Interviewer: The target is a bacterial 6-carboxy-5,6,7,8-tetrahydropterin synthase, with this sequence: MIIRREYRFEASHQLTRHPGRCQRLHGHSYRFLVDVEGPIERDQEMVLDFEDLDRIVGEEVLARLDHYHLNDVIDYPTAEWIAVWIWRALAPRLPGLRRVELFEMDGASVIYRGEDPDAR

The starting design is a 91-residue minibinder: GRNYILYSEGESQFGEIALRIARELSDEYELEFFANERFLFFQVKSREGRENSFFVSFDGRYYLLRFNNKEVFKLRSREELVRKVKELLRR

Predicted complex (target, then binder):
């Protein structure tokens, strides 16, 4: 069974290697989806309590990205590397983590499932 | 020319706040701002090359100011916000 939760944060970044607007200082209202997969656990009849998920994401992701300049947190903060960063922050506390989907804008997203980001 | 650059997306209070900060500080500092409808982010560079950053949002009651990705301040007005920025730059 998969549960899914949506989160948002405001942040700025600058991508000096990108042509156009991304070379300048700019920011986004980021949105991301977190999917956790597992069986329905017998004690609470849930895959994971949404309050526990919210606490983990708040502590491991939002506390470190929301209202931050991302270049000081992530070496080169493209949407892809932000998604990888979020996965790596969550994975130690979410053994059922299946997918992170990150939006810089409506209709365009990066989907990361924990594969090796350096594989060519 | 002026010692600041403002990148603005849409019209918002954050663009106005950026211009006010620039008027008070651009003679002494180099400033770069990004403003949209939800927040203001800006960087301030002294003549000695020391760089500080500020992230500003408004929650409906208070201006929230994050200094250097660390300390957060709650401020009741634009005047208090500008005063706090000046105070933090003197550290």
């Amino acid at each position: 069974m998969i549960i899914r939760r949506e989160y948002r944060f405001e942040a700025s970044h600058q991508l000096t290697r990108h042509p156009g607007r991304c070379q300048r200082l700019h920011g986004h209202s980021y949105r991301f989806l977190v999917d956790v997969e597992g069986p329905i656990e017998r004690d609470q009849e849930m895959v994971l309590d949404f309050e526990d998920l919210d606490r983990i994401v708040g502590e491991e992701v939002l506390a470190r990205l929301d209202h931050y300049h991302l270049n000081d947190v992530i070496d080169y903060p493209t949407a892809e590397w932000i998604a990888v960063w979020i996965w790596r922050a969550l994975a130690p506390r979410l053994p059922g983590l299946r997918r992170v989907e990150l939006f810089e804008m409506d209709g365009a997203s990066v989907i990361y499932r924990g594969e090796d980001p350096d594989a060519r | 020319g002026r010692n600041y650059i403002l990148y603005s997306e849409g019209e918002s209070q954050f663009g106005e706040i950026a211009l006010r900060i620039a008027r008070e500080l651009s003679d002494e500092y180099e400033l770069e701002f990004f403003a949209n409808e939800r927040f203001l982010f800006f960087q301030v560079k002294s003549r000695e090359g020391r760089e500080n950053s500020f992230f500003v949002s408004f929650d409906g009651r208070y201006y929230l100011l994050r200094f250097n990705n660390k300390e957060v301040f709650k401020l009741r007005s634009r005047e208090e916000l500008v005063r706090k920025v000046k105070e933090l730059l003197r550290r």

Where do they meet?

Designer: The binder lays its strands and loops against the target's Glu10 to Ser12, Arg24 to Gly27, His67 to His69, and Asp72. The binder's Phe34, Phe39, Phe41 and Phe55 supply aromatic surface, while its Arg38 forms a salt bridge with the target's Glu10. All structures and outcomes here come from computation, not experiment.

Interviewer: Each trial alters the baseline, the best binder so far. What happens with tyrosine 7 to phenylalanine plus arginine 66 to asparagine?

Designer: Computed binding goes down. In the baseline, Tyr7 rests against the target's Arg24, and Arg66 hydrogen-bonds to the target's Tyr68 and His67 backbone. Asparagine may be too short for those bonds, but the variant has no reliable placement to check.

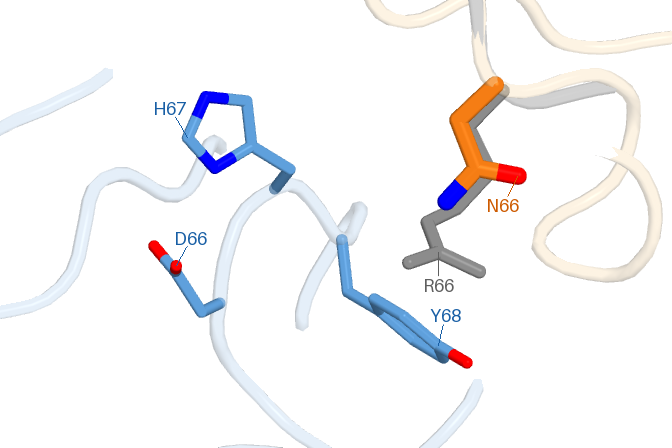
Arginine 66 to asparagine near the target's Asp66, His67 and Tyr68, with the old side chain gray, the new one orange and target residues blue. Dashes in these pictures mark polar contacts in a single prediction; the description keeps to bonds found in a majority of the models.

Interviewer: And tyrosine 7 to glycine with phenylalanine 55 to leucine?

Designer: That pair is predicted to diminish binding sharply, and the binder's position becomes uncertain. Phe55, on the fourth strand, spans the target's Glu10, Ala11, His67 and Tyr68. Leucine offers less surface, and glycine removes the side chain that meets the target's Arg24, so either could matter.

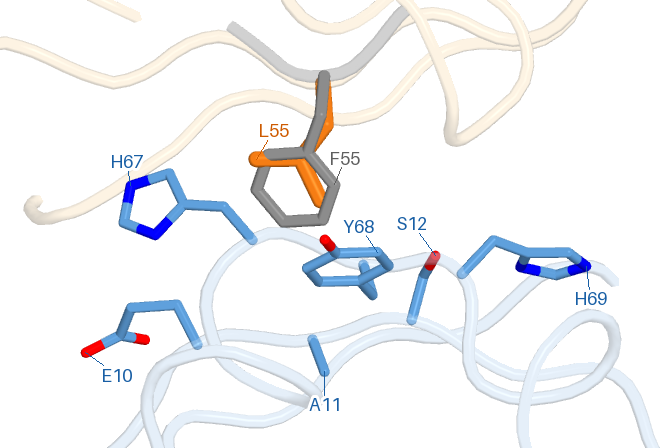
Phenylalanine 55 to leucine, with the target's Glu10 to Ser12 and His67 to His69.

Interviewer: What about glutamine 43 to arginine and arginine 66 to lysine?

Designer: Computed binding goes up, making this the baseline. On the third strand, Gln43 only grazes the target's His69, whereas the longer arginine hydrogen-bonds to both Gln14 and His69. Lys66 gives up the old bonds, instead bonding to the target's Asp66 backbone and leaning on His67. The binder's Tyr7 also picks up the target's Leu25. Neither swap can claim the gain alone.

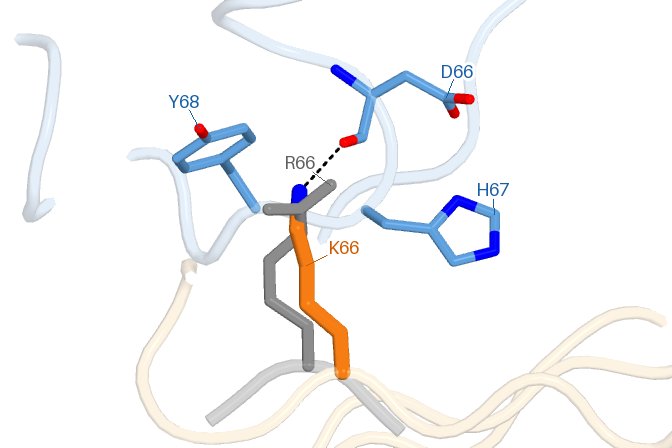
Arginine 66 to lysine beside the target's Asp66, His67 and Tyr68.

Interviewer: How does phenylalanine 41 to tyrosine fare with lysine 66 to leucine?

Designer: Together they are predicted to diminish binding. Tyr41 keeps phenylalanine's contacts with the target's Ser12, Leu25 and His69, and its hydroxyl adds no bond. Leu66 touches the target's Tyr68 but cannot make lysine's hydrogen bond. A bond from the binder's Arg38 to the target's Ser29 also disappears.

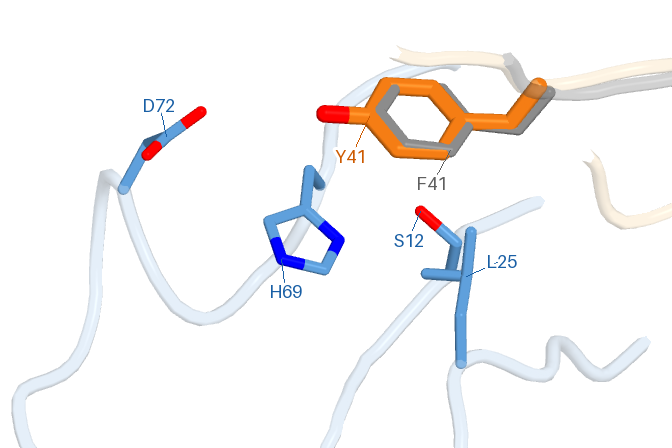
Phenylalanine 41 to tyrosine, with the target's Ser12, Leu25, His69 and Asp72.

Interviewer: Suppose we take phenylalanine 41 to lysine and lysine 66 to arginine.

Designer: Computed binding goes down steeply, with no dependable arrangement of the complex. Arginine at 66 is tolerated in the starting design, so suspicion falls on Lys41, which would put a charge where a ring covers the target's Leu25.

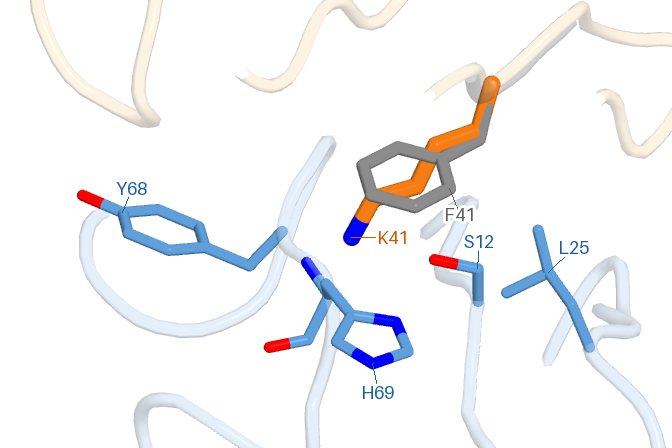
Phenylalanine 41 to lysine, laid onto the earlier design's pose, with the target's Ser12, Leu25, Tyr68 and His69.

Interviewer: What does lysine 66 to threonine do alone?

Designer: It is predicted to diminish binding. Threonine just brushes the target's His67 and Tyr68, and the bond to its Asp66 backbone is gone, as is the binder's Arg38 bond to the target's Ser29. This fifth-strand position seems to need more reach.

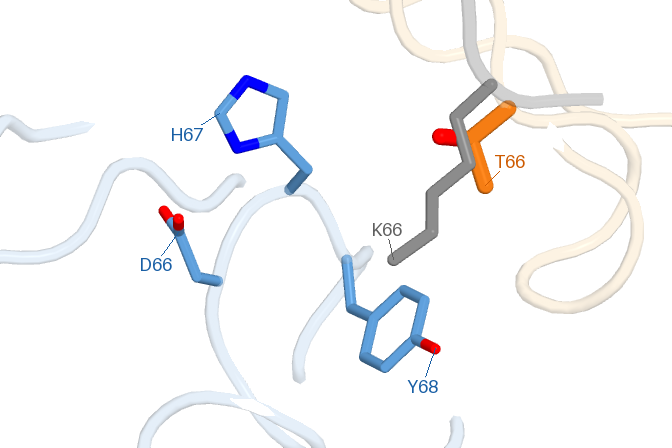
Lysine 66 to threonine near the target's Asp66, His67 and Tyr68.

Interviewer: And lysine 66 to methionine with asparagine 69 to histidine?

Designer: Down goes computed binding. Methionine still lies against the target's His67 but lacks a hydrogen-bond donor. In the binder's loop, the new histidine keeps asparagine's bond to the target's Asp72 and adds a backbone bond to Tyr68. Those additions may not offset the loss at 66, though the swaps aren't separated.

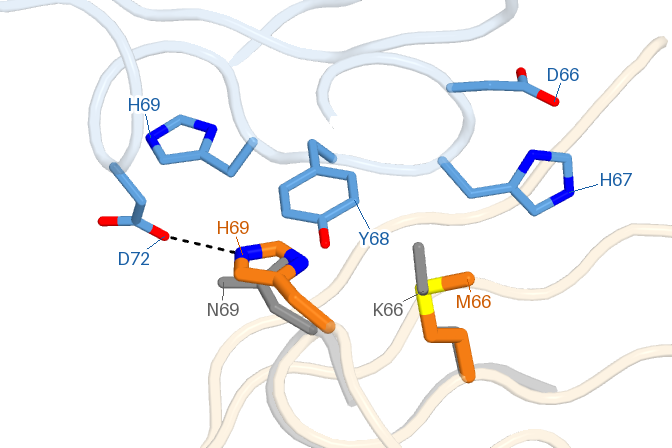
Asparagine 69 to histidine and lysine 66 to methionine, with the target's Asp66 to His69 and Asp72.

Interviewer: What if both phenylalanine 34 and phenylalanine 41 go to leucine?

Designer: Computed binding goes down heavily, and the docking is no longer trustworthy. Phe34, on the second strand, covers the target's Leu25, His26 and Gly27, and Phe41 meets Leu25 too. Shrinking both probably leaves that patch poorly covered.

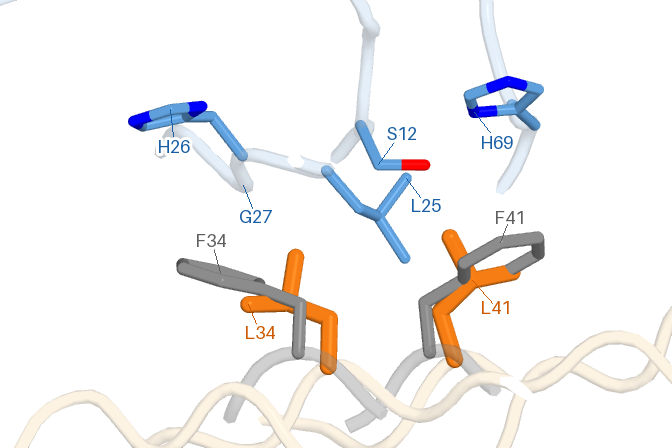
Phenylalanine 34 and phenylalanine 41 to leucine, with the target's Ser12, Leu25 to Gly27 and His69.

Interviewer: How about just phenylalanine 41 to methionine?

Designer: The swap is predicted to diminish binding. Methionine meets the same target residues, Ser12, Leu25 and His69, so the contacts don't explain it. A rigid, flat ring may simply fit better than a flexible chain.

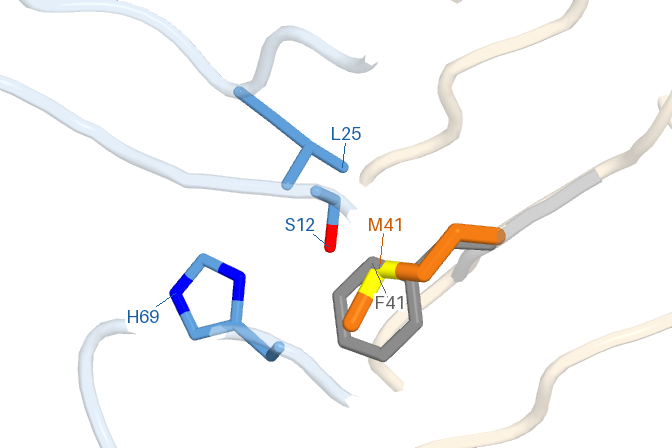
Phenylalanine 41 to methionine among the target's Ser12, Leu25 and His69.

Interviewer: Take glutamate 9 to aspartate with arginine 43 to glutamine.

Designer: Computed binding goes down. Position 9, on the first strand, trades a glancing contact with the target's Gly27 for one with Arg21. The likelier cause is Gln43, which loses arginine's bonds to the target's Gln14 and His69.

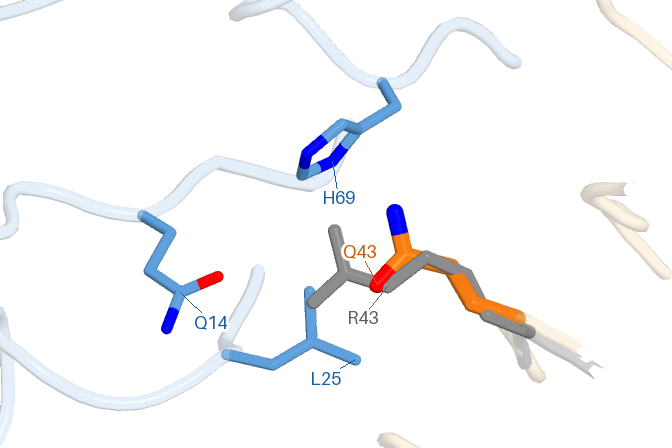
Arginine 43 to glutamine, with the target's Gln14, Leu25 and His69.

Interviewer: What comes of phenylalanine 55 to tryptophan and lysine 66 to leucine?

Designer: They are predicted to diminish binding greatly, leaving the binder's placement unresolved. Tryptophan may crowd the space between the target's Ala11 and Tyr68, while leucine cannot bond to its Asp66 backbone. I can't apportion the loss.

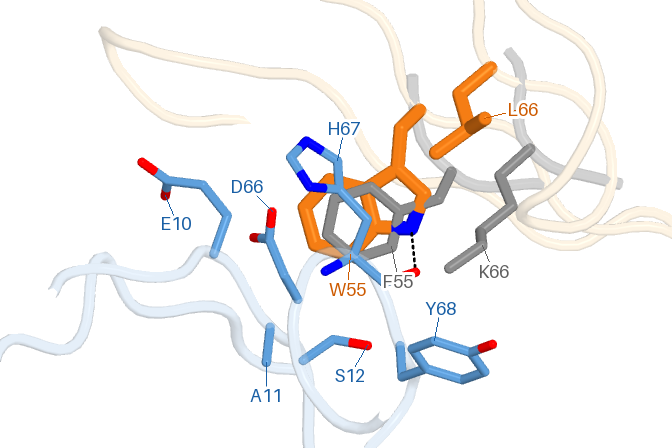
Phenylalanine 55 to tryptophan and lysine 66 to leucine, with the target's Glu10 to Ser12 and Asp66 to Tyr68.

Interviewer: And glutamate 9 to asparagine, again with lysine 66 to leucine?

Designer: Computed binding goes down a long way. Asn9 has no lasting target contact, and Leu66 sits against the target's His67 and Tyr68 without lysine's hydrogen bond. The size of the drop isn't evident from these contacts.

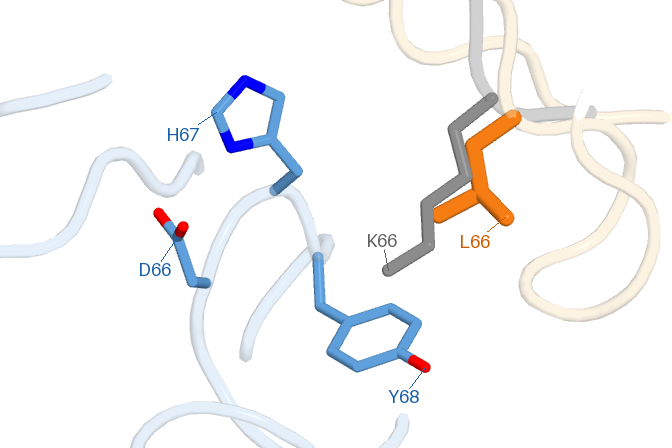
Lysine 66 to leucine beside the target's Asp66, His67 and Tyr68.

Interviewer: What about arginine 43 to isoleucine by itself?

Designer: That is predicted to diminish binding. The bonds to the target's Gln14 and His69 vanish, and the shorter, nonpolar isoleucine finds nothing to hold. This isolates position 43 and suggests that arginine's reach and polar tip matter.

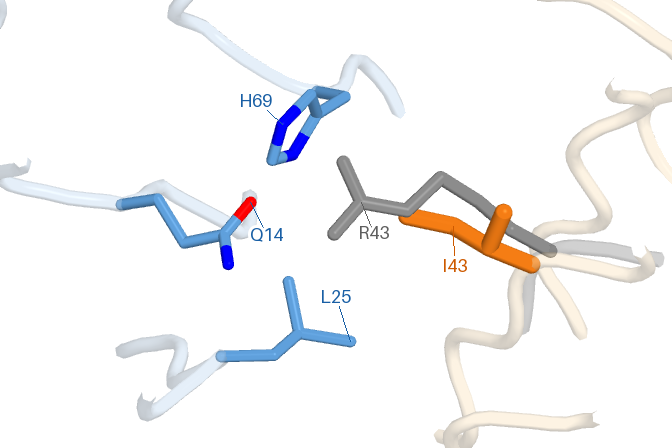
Arginine 43 to isoleucine, with the target's Gln14, Leu25 and His69.

Interviewer: How do phenylalanine 33 to tyrosine and phenylalanine 55 to tyrosine fare?

Designer: Computed binding goes down drastically, and no credible complex emerges. Phe33 only skims the target's Leu25, whereas Phe55 is closely surrounded, so an added hydroxyl might be harder to accommodate there. The paired swaps leave that unproven.

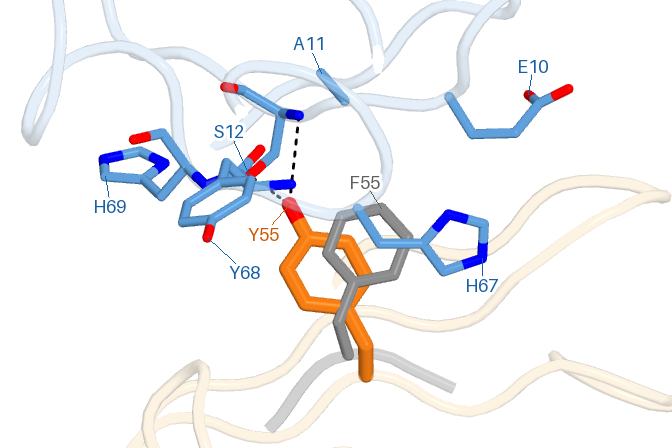
Phenylalanine 55 to tyrosine, with the target's Glu10 to Ser12 and His67 to His69.

Interviewer: What happens with lysine 66 to arginine and asparagine 69 to serine?

Designer: The pair is predicted to boost binding and becomes the baseline. Arg66 exchanges the bond to the target's Asp66 backbone for bonds to its His67 backbone and Tyr68, lying against that ring too. The smaller Ser69 keeps the bond to the target's Asp72 and nestles against it. Elsewhere, the binder's Phe39 gains the target's Ser12, while its Tyr7 loses Leu25 and its Arg38 loses Ser29. The credit belongs to the combination.

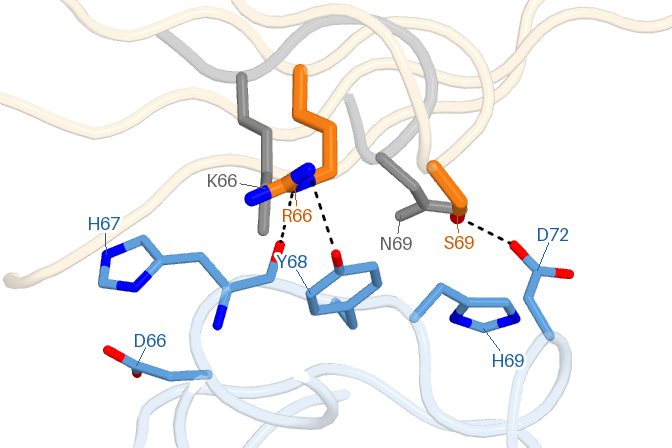
Asparagine 69 to serine and lysine 66 to arginine, with the target's Asp66 to His69 and Asp72.

Interviewer: And phenylalanine 34 to leucine alone?

Designer: Computed binding goes down. Leucine still touches the target's Leu25 and His26 but no longer reaches Gly27. The binder's Tyr7 and Arg38 regain the contacts just lost, without making up the difference. Glycine leaves the backbone exposed, which may suit a flat ring.

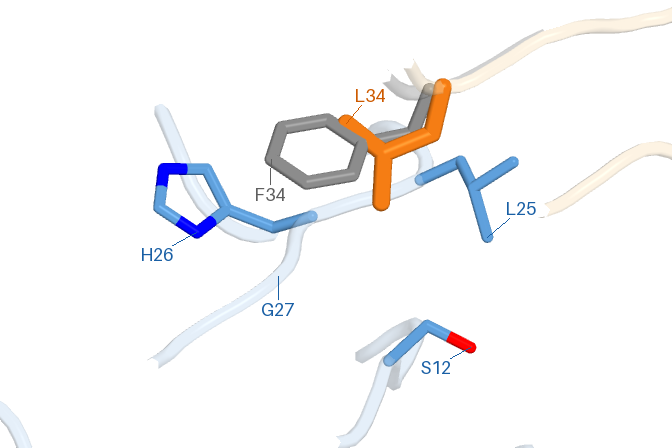
Phenylalanine 34 to leucine, with the target's Ser12, Leu25, His26 and Gly27.

Interviewer: What about tyrosine 7 to methionine with arginine 66 to glutamine?

Designer: These swaps are predicted to diminish binding severely, and where the binder sits is unclear. They remove the ring beside the target's Arg24 and the guanidinium group bonding to its His67 and Tyr68. Either loss could contribute.

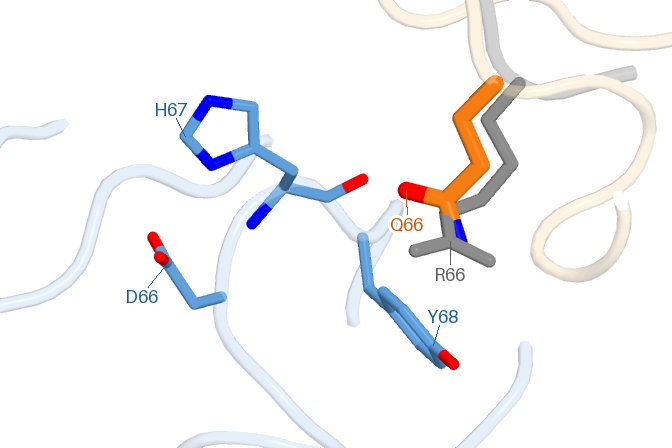
Arginine 66 to glutamine near the target's Asp66, His67 and Tyr68.

Interviewer: How does serine 57 to alanine turn out?

Designer: Computed binding goes up, and the swap joins the baseline. On the fourth strand, Ser57 hydrogen-bonds to the target's His67, while alanine keeps only the nonpolar contact. Perhaps that bond doesn't repay the cost of stripping water from the hydroxyl.

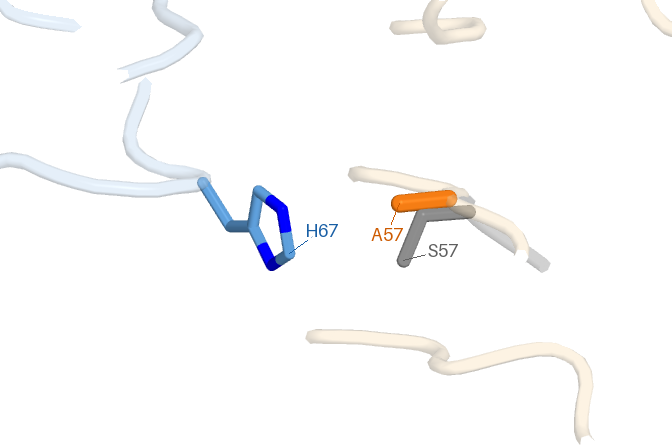
Serine 57 to alanine beside the target's His67.

Interviewer: And glutamate 9 to aspartate on its own?

Designer: Computed binding is essentially unchanged, so the baseline stays. Neither side chain keeps a stable contact with the target. That supports attributing the earlier paired loss to the removal of Arg43.

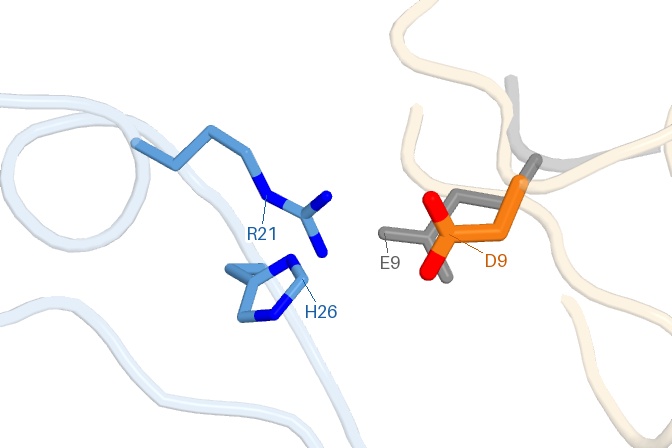
Glutamate 9 to aspartate, with the target's Arg21 and His26.

Interviewer: Which design is best overall?

Designer: The one carrying glutamine 43 to arginine, serine 57 to alanine and asparagine 69 to serine, with arginine back at 66. Its computed binding is far above the start's, and its interface is confidently predicted. Its sequence is: GRNYILYSEGESQFGEIALRIARELSDEYELEFFANERFLFFRVKSREGRENSFFVAFDGRYYLLRFNSKEVFKLRSREELVRKVKELLRR

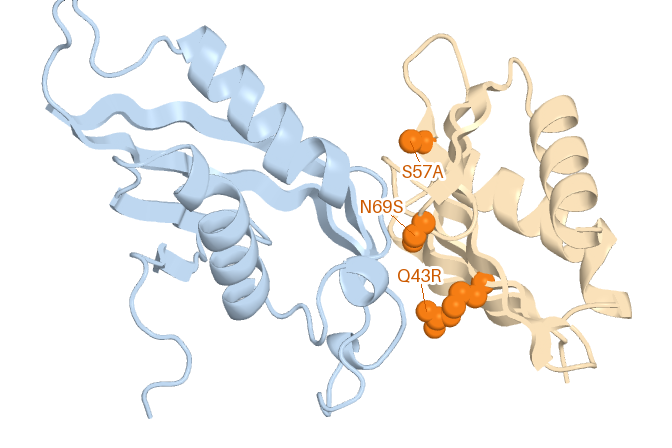
The whole final complex, target pale blue and binder pale orange, with side chains that differ from the start as orange spheres.

Interviewer: So what does this target want from a binder?

Designer: The predictions favor phenylalanine at binder positions 34 and 41, around the target's Leu25, and at 55, between its Ala11 and Tyr68, although 55 changes only in paired swaps. Around those rings they favor long hydrogen-bond donors: Arg43 for the target's Gln14 and His69, and Arg66 for its His67 backbone and Tyr68. Small residues suit the nearby positions, with Ala57 against the target's His67 and, alongside Arg66, Ser69 bonding to its Asp72. The binder's Tyr7, Glu32, Arg38 and Phe39 complete the interface, though none is tested alone.

The predictions weigh against trading the central rings for aliphatic, charged or bulkier side chains, and against short or nonpolar residues at 43 and 66. They also caution against keeping every hydrogen bond, since beside the target's His67 a plain methyl group does better than serine.